# Interface mutations in a minibinder against cyclic pyranopterin monophosphate synthase

The site on this fungal cyclic pyranopterin monophosphate synthase poses a mixed chemical problem. A helical face of aliphatic and methionine side chains lies beside a polar loop, with lysines, arginines and aspartates around it. A binder has to cover the nonpolar surface while accommodating the nearby charges.

Target sequence: MRCFTSFSPRPRESTRNEEDNARLTHVSDAGSAHMVSISAKAVTCRTAMATCTVRFSNQTAVSLIRENQMKKGDVLGVARIAGIMAAKRTAELIPLCHPIAISHASVDLETSEEHKSITILATVTCDGKTGVEMEALTAASTAALTVYDMCKAVDKGMVIEGLKVVLKEGGKGGRWEMH

Starting 73-residue minibinder: SKEEEILELLSEMMKKFGSDSLAFEFVKLRLKNQGPNFSDAELRFLKKVAEFDMKDNEEFLNGIREIIRIAQQ

Backbone model:
């Protein structure tokens, strides 16, 4: 994939350790296949995952989705693609977010008849200098809104809940997960 | 068949434009999940996805329009 595993994020372990005195010589040495280019900034592989749940008030919508009988079409497929598009348009929706060149985005949706729900997990990856948690959140929430729109004729009592970041990886913070 | 025609055109387009397109992903998912009989709402959505993918590429957009035409047969 576009993200290199194990690429060492120098900024985290070298933060303000006074090795800055030699930074001019150290910055110039890592020009190889990392594509960290002449900018010498820590362009790293950054990943975020966000989740959200659509909870239905009854079994009807979940059953129709699983049986491919919704009139507007493939709820899971449309919501997946809509979420990915939203990740890529986050700067258009969230005014203080800068545009980010996303290298990979996915939205996974899982139905549960037992819990009368669809759980949504959005994963966004970039090679860049800022995290992508806003893009992941936007993807998960927009996928949930798409589910709501496609199902609202058969369930007026849907609740969209639990929107949160569950993983951040890369950059200075390293890896963080929600328990 | 309708599905075969769509898949053949999709394959030609992927060779020409690359496989990294949300429009292509949606078409593949839709065929896998529910077959080639797209709803009107899904066809409108596909057009929007294609414009997002390659807004000013008329050759790409015309290919997507042909997929839509086949799906509407």
């Amino acid at each position: 994939m576009r993200c290199f595993t194990s690429f060492s994020p120098r900024p985290r372990e070298s933060t303000r350790n006074e090795e800055d005195n030699a930074r001019l010589t150290h910055v110039s040495d890592a020009g190889s296949a990392h594509m960290v280019s002449i900018s010498a900034k820590a362009v790293t592989c950054r990943t975020a995952m966000a989740t959200c749940t659509v909870r239905f008030s009854n079994q009807t919508a979940v059953s129709l989705i699983r049986e491919n009988q919704m009139k507007k079409g493939d709820v899971l497929g449309v919501a997946r693609i809509a979420g990915i598009m939203a990740a890529k348009r986050t700067a258009e929706l969230i005014p203080l977010c800068h545009p980010i060149a996303i290298s990979h985005a996915s939205v996974d949706l899982e139905t549960s008849e037992e819990h009368k729900s669809i759980t949504i997990l959005a994963t966004v990856t970039c090679d860049g200098k800022t995290g992508v948690e806003m893009e992941a959140l936007t993807a998960a929430s927009t996928a949930a809104l798409t589910v709501y729109d496609m199902c609202k004729a058969v369930d007026k009592g849907m609740v969209i809940e639990g929107l949160k970041v569950v993983l951040k990886e890369g950059g200075k913070g390293g890896r963080w997960e929600m328990h | 068949s309708k599905e075969e025609e769509i898949l053949e055109l999709l394959s030609e387009m992927m060779k020409k434009f690359g496989s990294d397109s949300l429009a292509f992903e949606f078409v593949k998912l839709r065929l896998k999940n529910q077959g080639p009989n797209f709803s009107d709402a899904e066809l409108r959505f596909l057009k929007k996805v294609a414009e997002f993918d390659m807004k000013d590429n008329e050759e790409f957009l015309n290919g997507i329009r042909e997929i839509i035409r086949i799906a509407q047969q």

All structures and effects described here are computed, and none has been confirmed by experiment.

Initially, binder L22, E25 and F26 in helix 2 and F45, V49 and F52 in helix 3 cover the target helix from G77 to R89. Binder N33, Q34, S39 and E42 meet the target loop from N68 to D74. Each mutant is built on, and compared with, the best design so far, called the baseline.

## Q34->K and S39->T

If Q34->K and S39->T are introduced, the predicted verdict for binding is improvement. In helix 2, K34 still rests against target N68 but gives up the glutamine's hydrogen bond to it and its contact with D74. In the binder's loop, T39 keeps the hydrogen bond to the target K72 backbone and adds packing on that residue, plausibly through its extra methyl group. Neither mutation can be credited alone, and both enter the baseline.

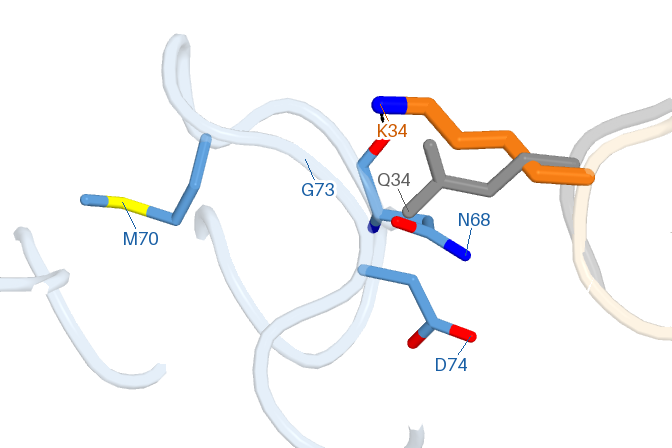
Q34->K near target N68, M70, G73 and D74, with the old side chain in gray, the new one in orange and target residues in blue. Dashes in these pictures mark polar contacts in a single prediction; some don't hold up in repeat predictions, and the text doesn't count them.

## L29->E and T39->D

There is reason to expect that L29->E with T39->D makes binding much weaker. The mutant cannot be placed reliably on the target, so any explanation rests on the baseline contacts. L29 in helix 2 lies on target G77, where a carboxylate may be poorly solvated. Aspartate at 39 also lacks the threonine hydroxyl that can donate a hydrogen bond to the K72 backbone.

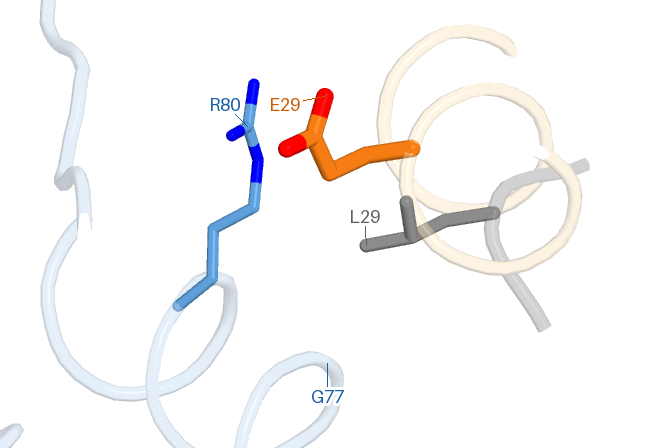
L29->E laid onto the baseline pose, beside target G77 and R80.

## F26->Y, E42->Y and F45->D

In this model, F26->Y, E42->Y and F45->D appear to leave the binder far worse at binding, with no dependable docking. Both phenylalanines cover target V78 and I81, and F45 also reaches A82, so aspartate would bring charge into a nonpolar patch. Tyrosine at 42 also removes the carboxylate that bonds to the target D74 backbone.

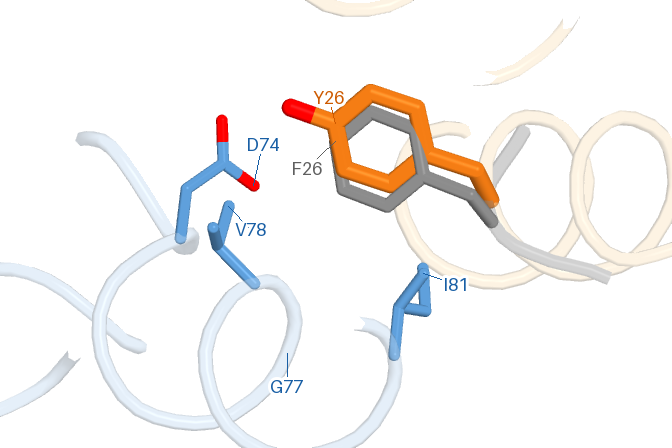
F26->Y with target D74, G77, V78 and I81.

## E25->F and F26->L

With E25->F and F26->L, the predicted verdict is severe impairment, and the binding geometry becomes uncertain. In this baseline, E25 lies on target I81 and forms a salt bridge with R80, which phenylalanine cannot do. Leucine at 26 remains hydrophobic but may not match the ring's fit against V78 and I81.

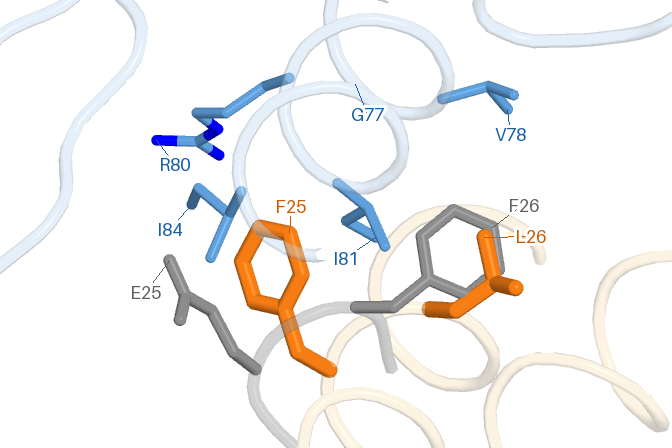
E25->F and F26->L with target G77, V78, R80, I81 and I84.

## L22->M, K34->L and E42->F

L22->M, K34->L and E42->F together are expected to weaken binding greatly, and no trustworthy complex emerges. The baseline has L22 on target I84 and M85, K34 on N68, and E42 on G73 and the D74 backbone. Two of the mutations present purely nonpolar side chains to the polar loop, a possible mismatch.

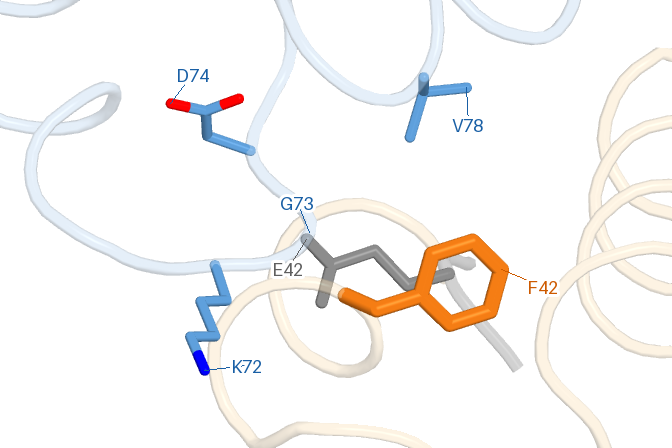
E42->F with target K72, G73, D74 and V78.

## F26->M, K34->A and F52->I

In the model, F26->M, K34->A and F52->I leave the binder much poorer at binding, its position unresolved. F52 normally spans target M85, K88 and R89, whose long side chains offer methylene surface to a ring. Isoleucine may cover less of it, while the other mutations remove a ring from V78 and I81 and shorten the reach to N68.

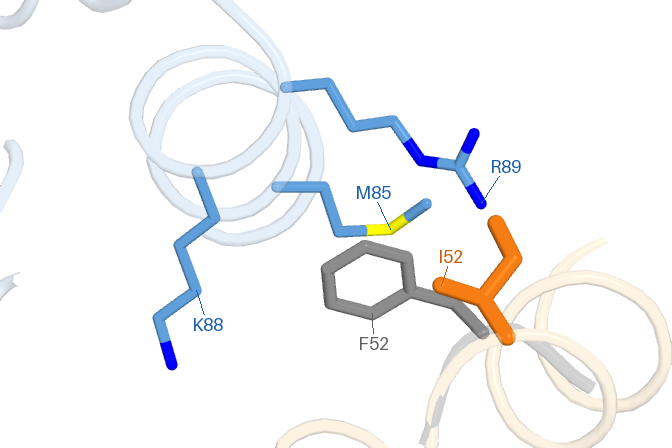
F52->I laid onto the baseline pose, beside target M85, K88 and R89.

## F26->Q

If F26->Q is introduced alone, the computed verdict is a large impairment, with no credible bound arrangement. Target V78 and I81 offer an amide no side-chain hydrogen-bond partners, so they probably need the nonpolar cover that phenylalanine provides.

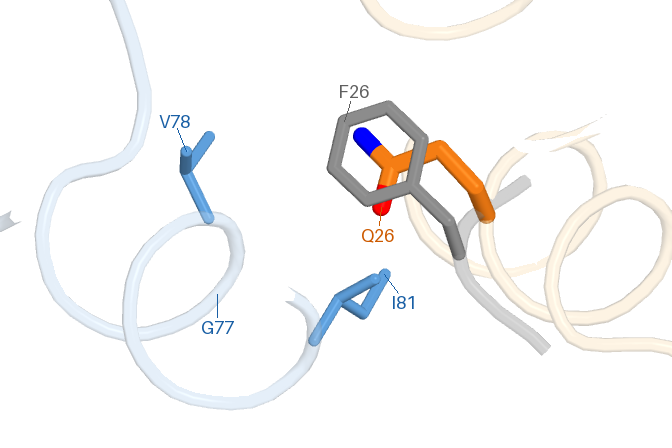
F26->Q with target G77, V78 and I81.

## F26->W, E42->L and F52->Y

There is reason to expect that F26->W, E42->L and F52->Y make binding far weaker. The model finds no convincing placement. Positions 26 and 52 stay aromatic, but larger rings or added polar groups may fit poorly on target I81 and M85. Leucine at 42 also forfeits the side-chain bond to the D74 backbone.

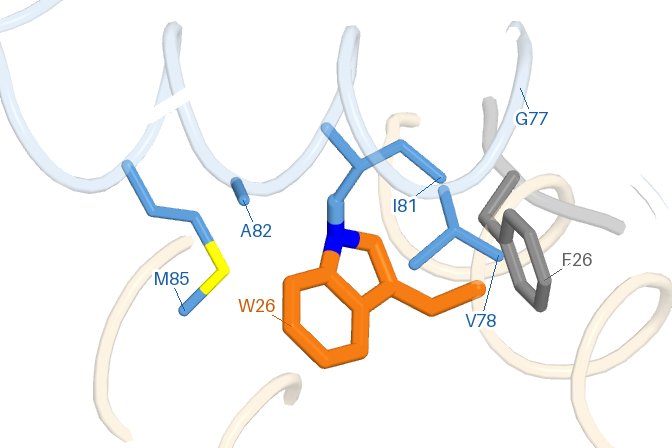
F26->W with target G77, V78, I81, A82 and M85.

## E25->V, A41->K and E42->D

In this model, E25->V, A41->K and E42->D appear to leave the binder much worse at binding, and its orientation is undetermined. Valine cannot pair with target R80. A41 in helix 3 only grazes target K72, and lysine would bring like charges together there. Aspartate at 42 keeps the charge but may fall short of the D74 backbone.

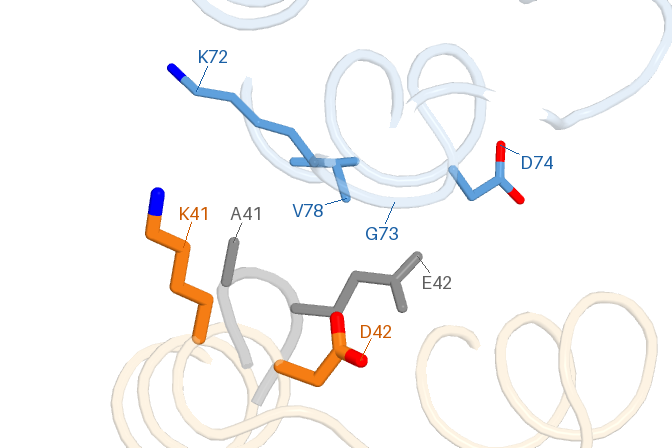
E42->D and A41->K with target K72, G73, D74 and V78.

## E25->R, F26->I and A41->I

For E25->R, F26->I and A41->I, the predicted verdict is heavy impairment, without a reliable complex. Arginine reverses the charge facing target R80, and isoleucine replaces the flat ring on V78 and I81. Either could account for the loss, so the effect of isoleucine beside target K72 is unknown.

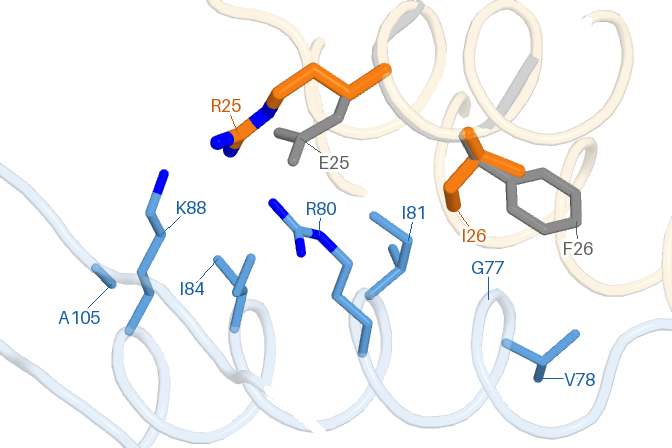
E25->R and F26->I laid onto the baseline pose, with target G77, V78, R80, I81, I84, K88 and A105.

## F26->Y

F26->Y alone is expected to make binding weaker. Y26 stays on target I81 but loses V78, and the backbone hydrogen bond from binder N33 to target N68 disappears. The added hydroxyl may shift the ring and its helix. This milder loss suggests that Y26 does not by itself explain the collapse seen with E42->Y and F45->D.

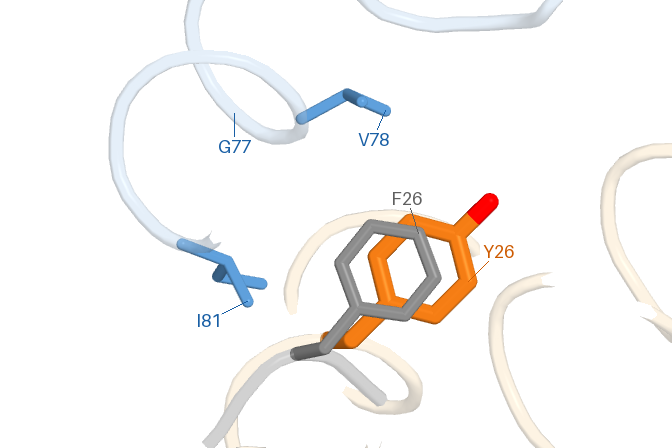
F26->Y with target G77, V78 and I81.

## E42->F

In the model, E42->F alone leaves the binder far worse at binding, with no well-defined docking. Glutamate lies over target G73 and can accept a hydrogen bond from the D74 backbone, which a phenyl ring cannot replace. This mutation could suffice to explain the earlier triple mutant containing it.

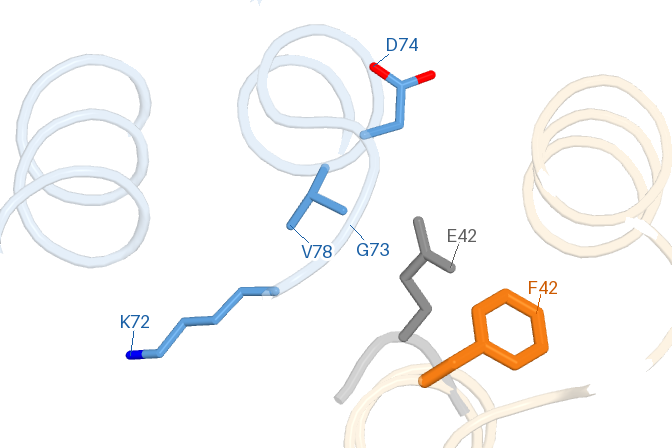
E42->F with target K72, G73, D74 and V78.

## K34->E and E42->D

If K34->E and E42->D are introduced, the modelled verdict is a large impairment, and the pose is uncertain. Glutamate replaces the lysine on target N68 and may be repelled by nearby D74. The shorter acid at 42 may again miss its backbone partner, but the two effects cannot be separated.

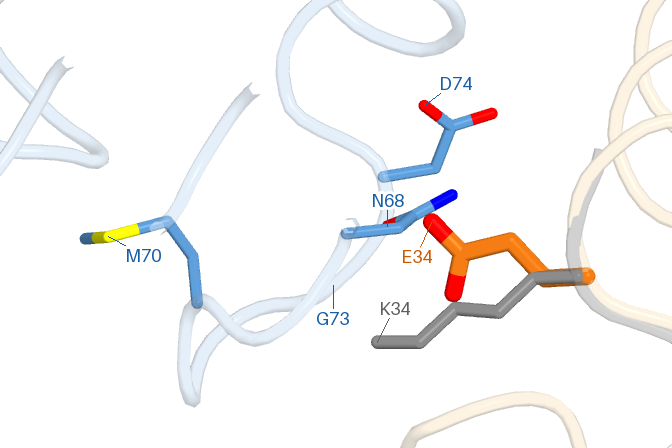
K34->E laid onto the baseline pose, with target N68, M70, G73 and D74.

## F26->V and F45->Y

There is reason to expect that F26->V with F45->Y makes binding much weaker. No dependable complex results. Valine offers less surface to target V78 and I81, while tyrosine may press a hydroxyl into the nonpolar patch around A82.

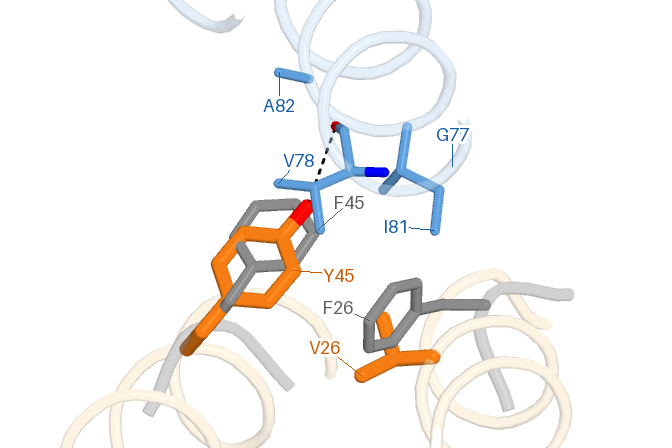
F45->Y and F26->V with target G77, V78, I81 and A82.

## L29->Q and F45->L

In this model, L29->Q and F45->L appear to leave the binder far poorer at binding, and it lacks a clear placement. Glutamine makes the cover over target G77 polar, and leucine may underfill the space against V78, I81 and A82.

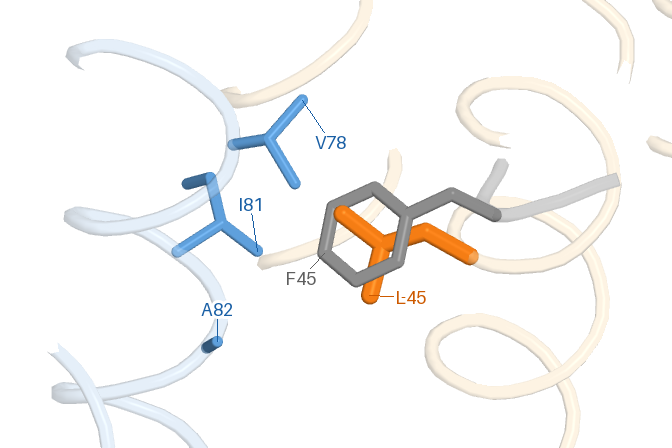
F45->L with target V78, I81 and A82.

## A41->F

With A41->F, the predicted verdict is improvement. Where alanine only brushes target K72, the ring packs against it and reaches M150. It probably extends the buried surface using the lysine's aliphatic stem and the methionine side chain. F41 joins the baseline.

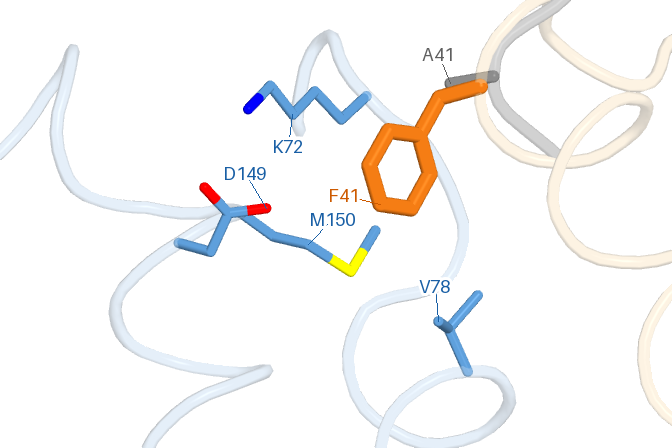
A41->F with target K72, V78, D149 and M150.

## R30->K, E51->L and L61->F

R30->K, E51->L and L61->F are together expected to make binding stronger. R30 in helix 2 only skims target D74, and K30 makes no persistent contact. Positions 51 in helix 3 and 61 in helix 4 have none before or after. Elsewhere, binder K34 gains packing on D74 while N33 loses its hydrogen bond to it. These contacts do not clearly explain the gain. All three mutations are carried forward.

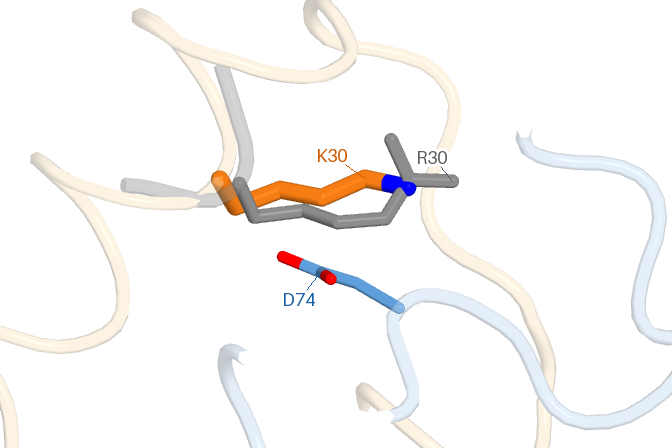
R30->K beside target D74.

## E25->Q

In the model, E25->Q leaves the binder much worse at binding, with its location in doubt. The mutation removes charge with little change in size. In this baseline E25 lies on target I81 without the earlier salt bridge, so direct contacts do not explain the loss. Longer-range attraction to R80 is a possible cause.

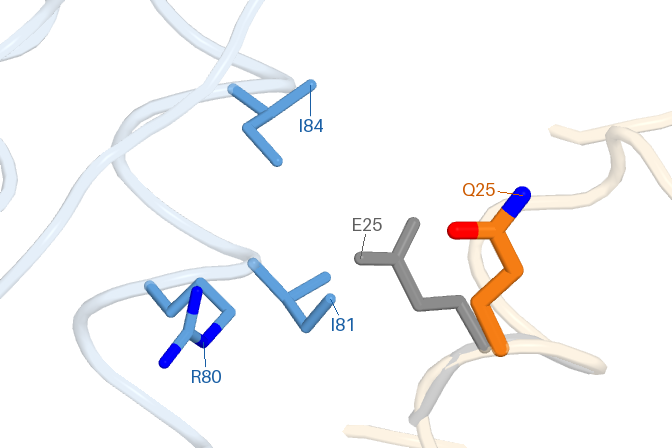
E25->Q laid onto the baseline pose, with target R80, I81 and I84.

## The resulting design and what the site favors

The best design carries R30->K, Q34->K, S39->T, A41->F, E51->L and L61->F. It is predicted to bind far better than the starting design, and its interface is modelled with confidence.

Final sequence: SKEEEILELLSEMMKKFGSDSLAFEFVKLKLKNKGPNFTDFELRFLKKVALFDMKDNEEFFNGIREIIRIAQQ

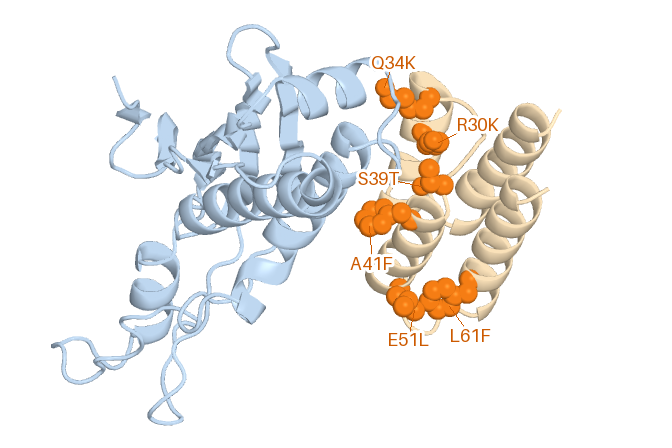
The final complex, with the target in pale blue, the binder in pale orange and side chains that differ from the start as orange spheres.

The predictions favor nonpolar cover over target V78, I81, A82, I84 and M85, supplied by binder L22, F26, F45, V49 and F52. The evidence is clearest for phenylalanine at 26, where even tyrosine scores a loss. L22, L29, F45 and F52 change only alongside other residues, and V49 is untested, so their individual requirements are less certain. A further phenylalanine at 41 is favored for reaching target K72 and M150.

Around this core, the predictions favor glutamate at 25 near target R80 and glutamate at 42 for the D74 backbone. Threonine at 39 against K72 and lysine at 34 against N68 and D74 are supported as a pair. The changes to avoid, by these predictions, are polar groups in the nonpolar core, replacement of its phenylalanines, loss of the charge at 25, and a hydrophobic side chain in place of the hydrogen-bond acceptor at 42.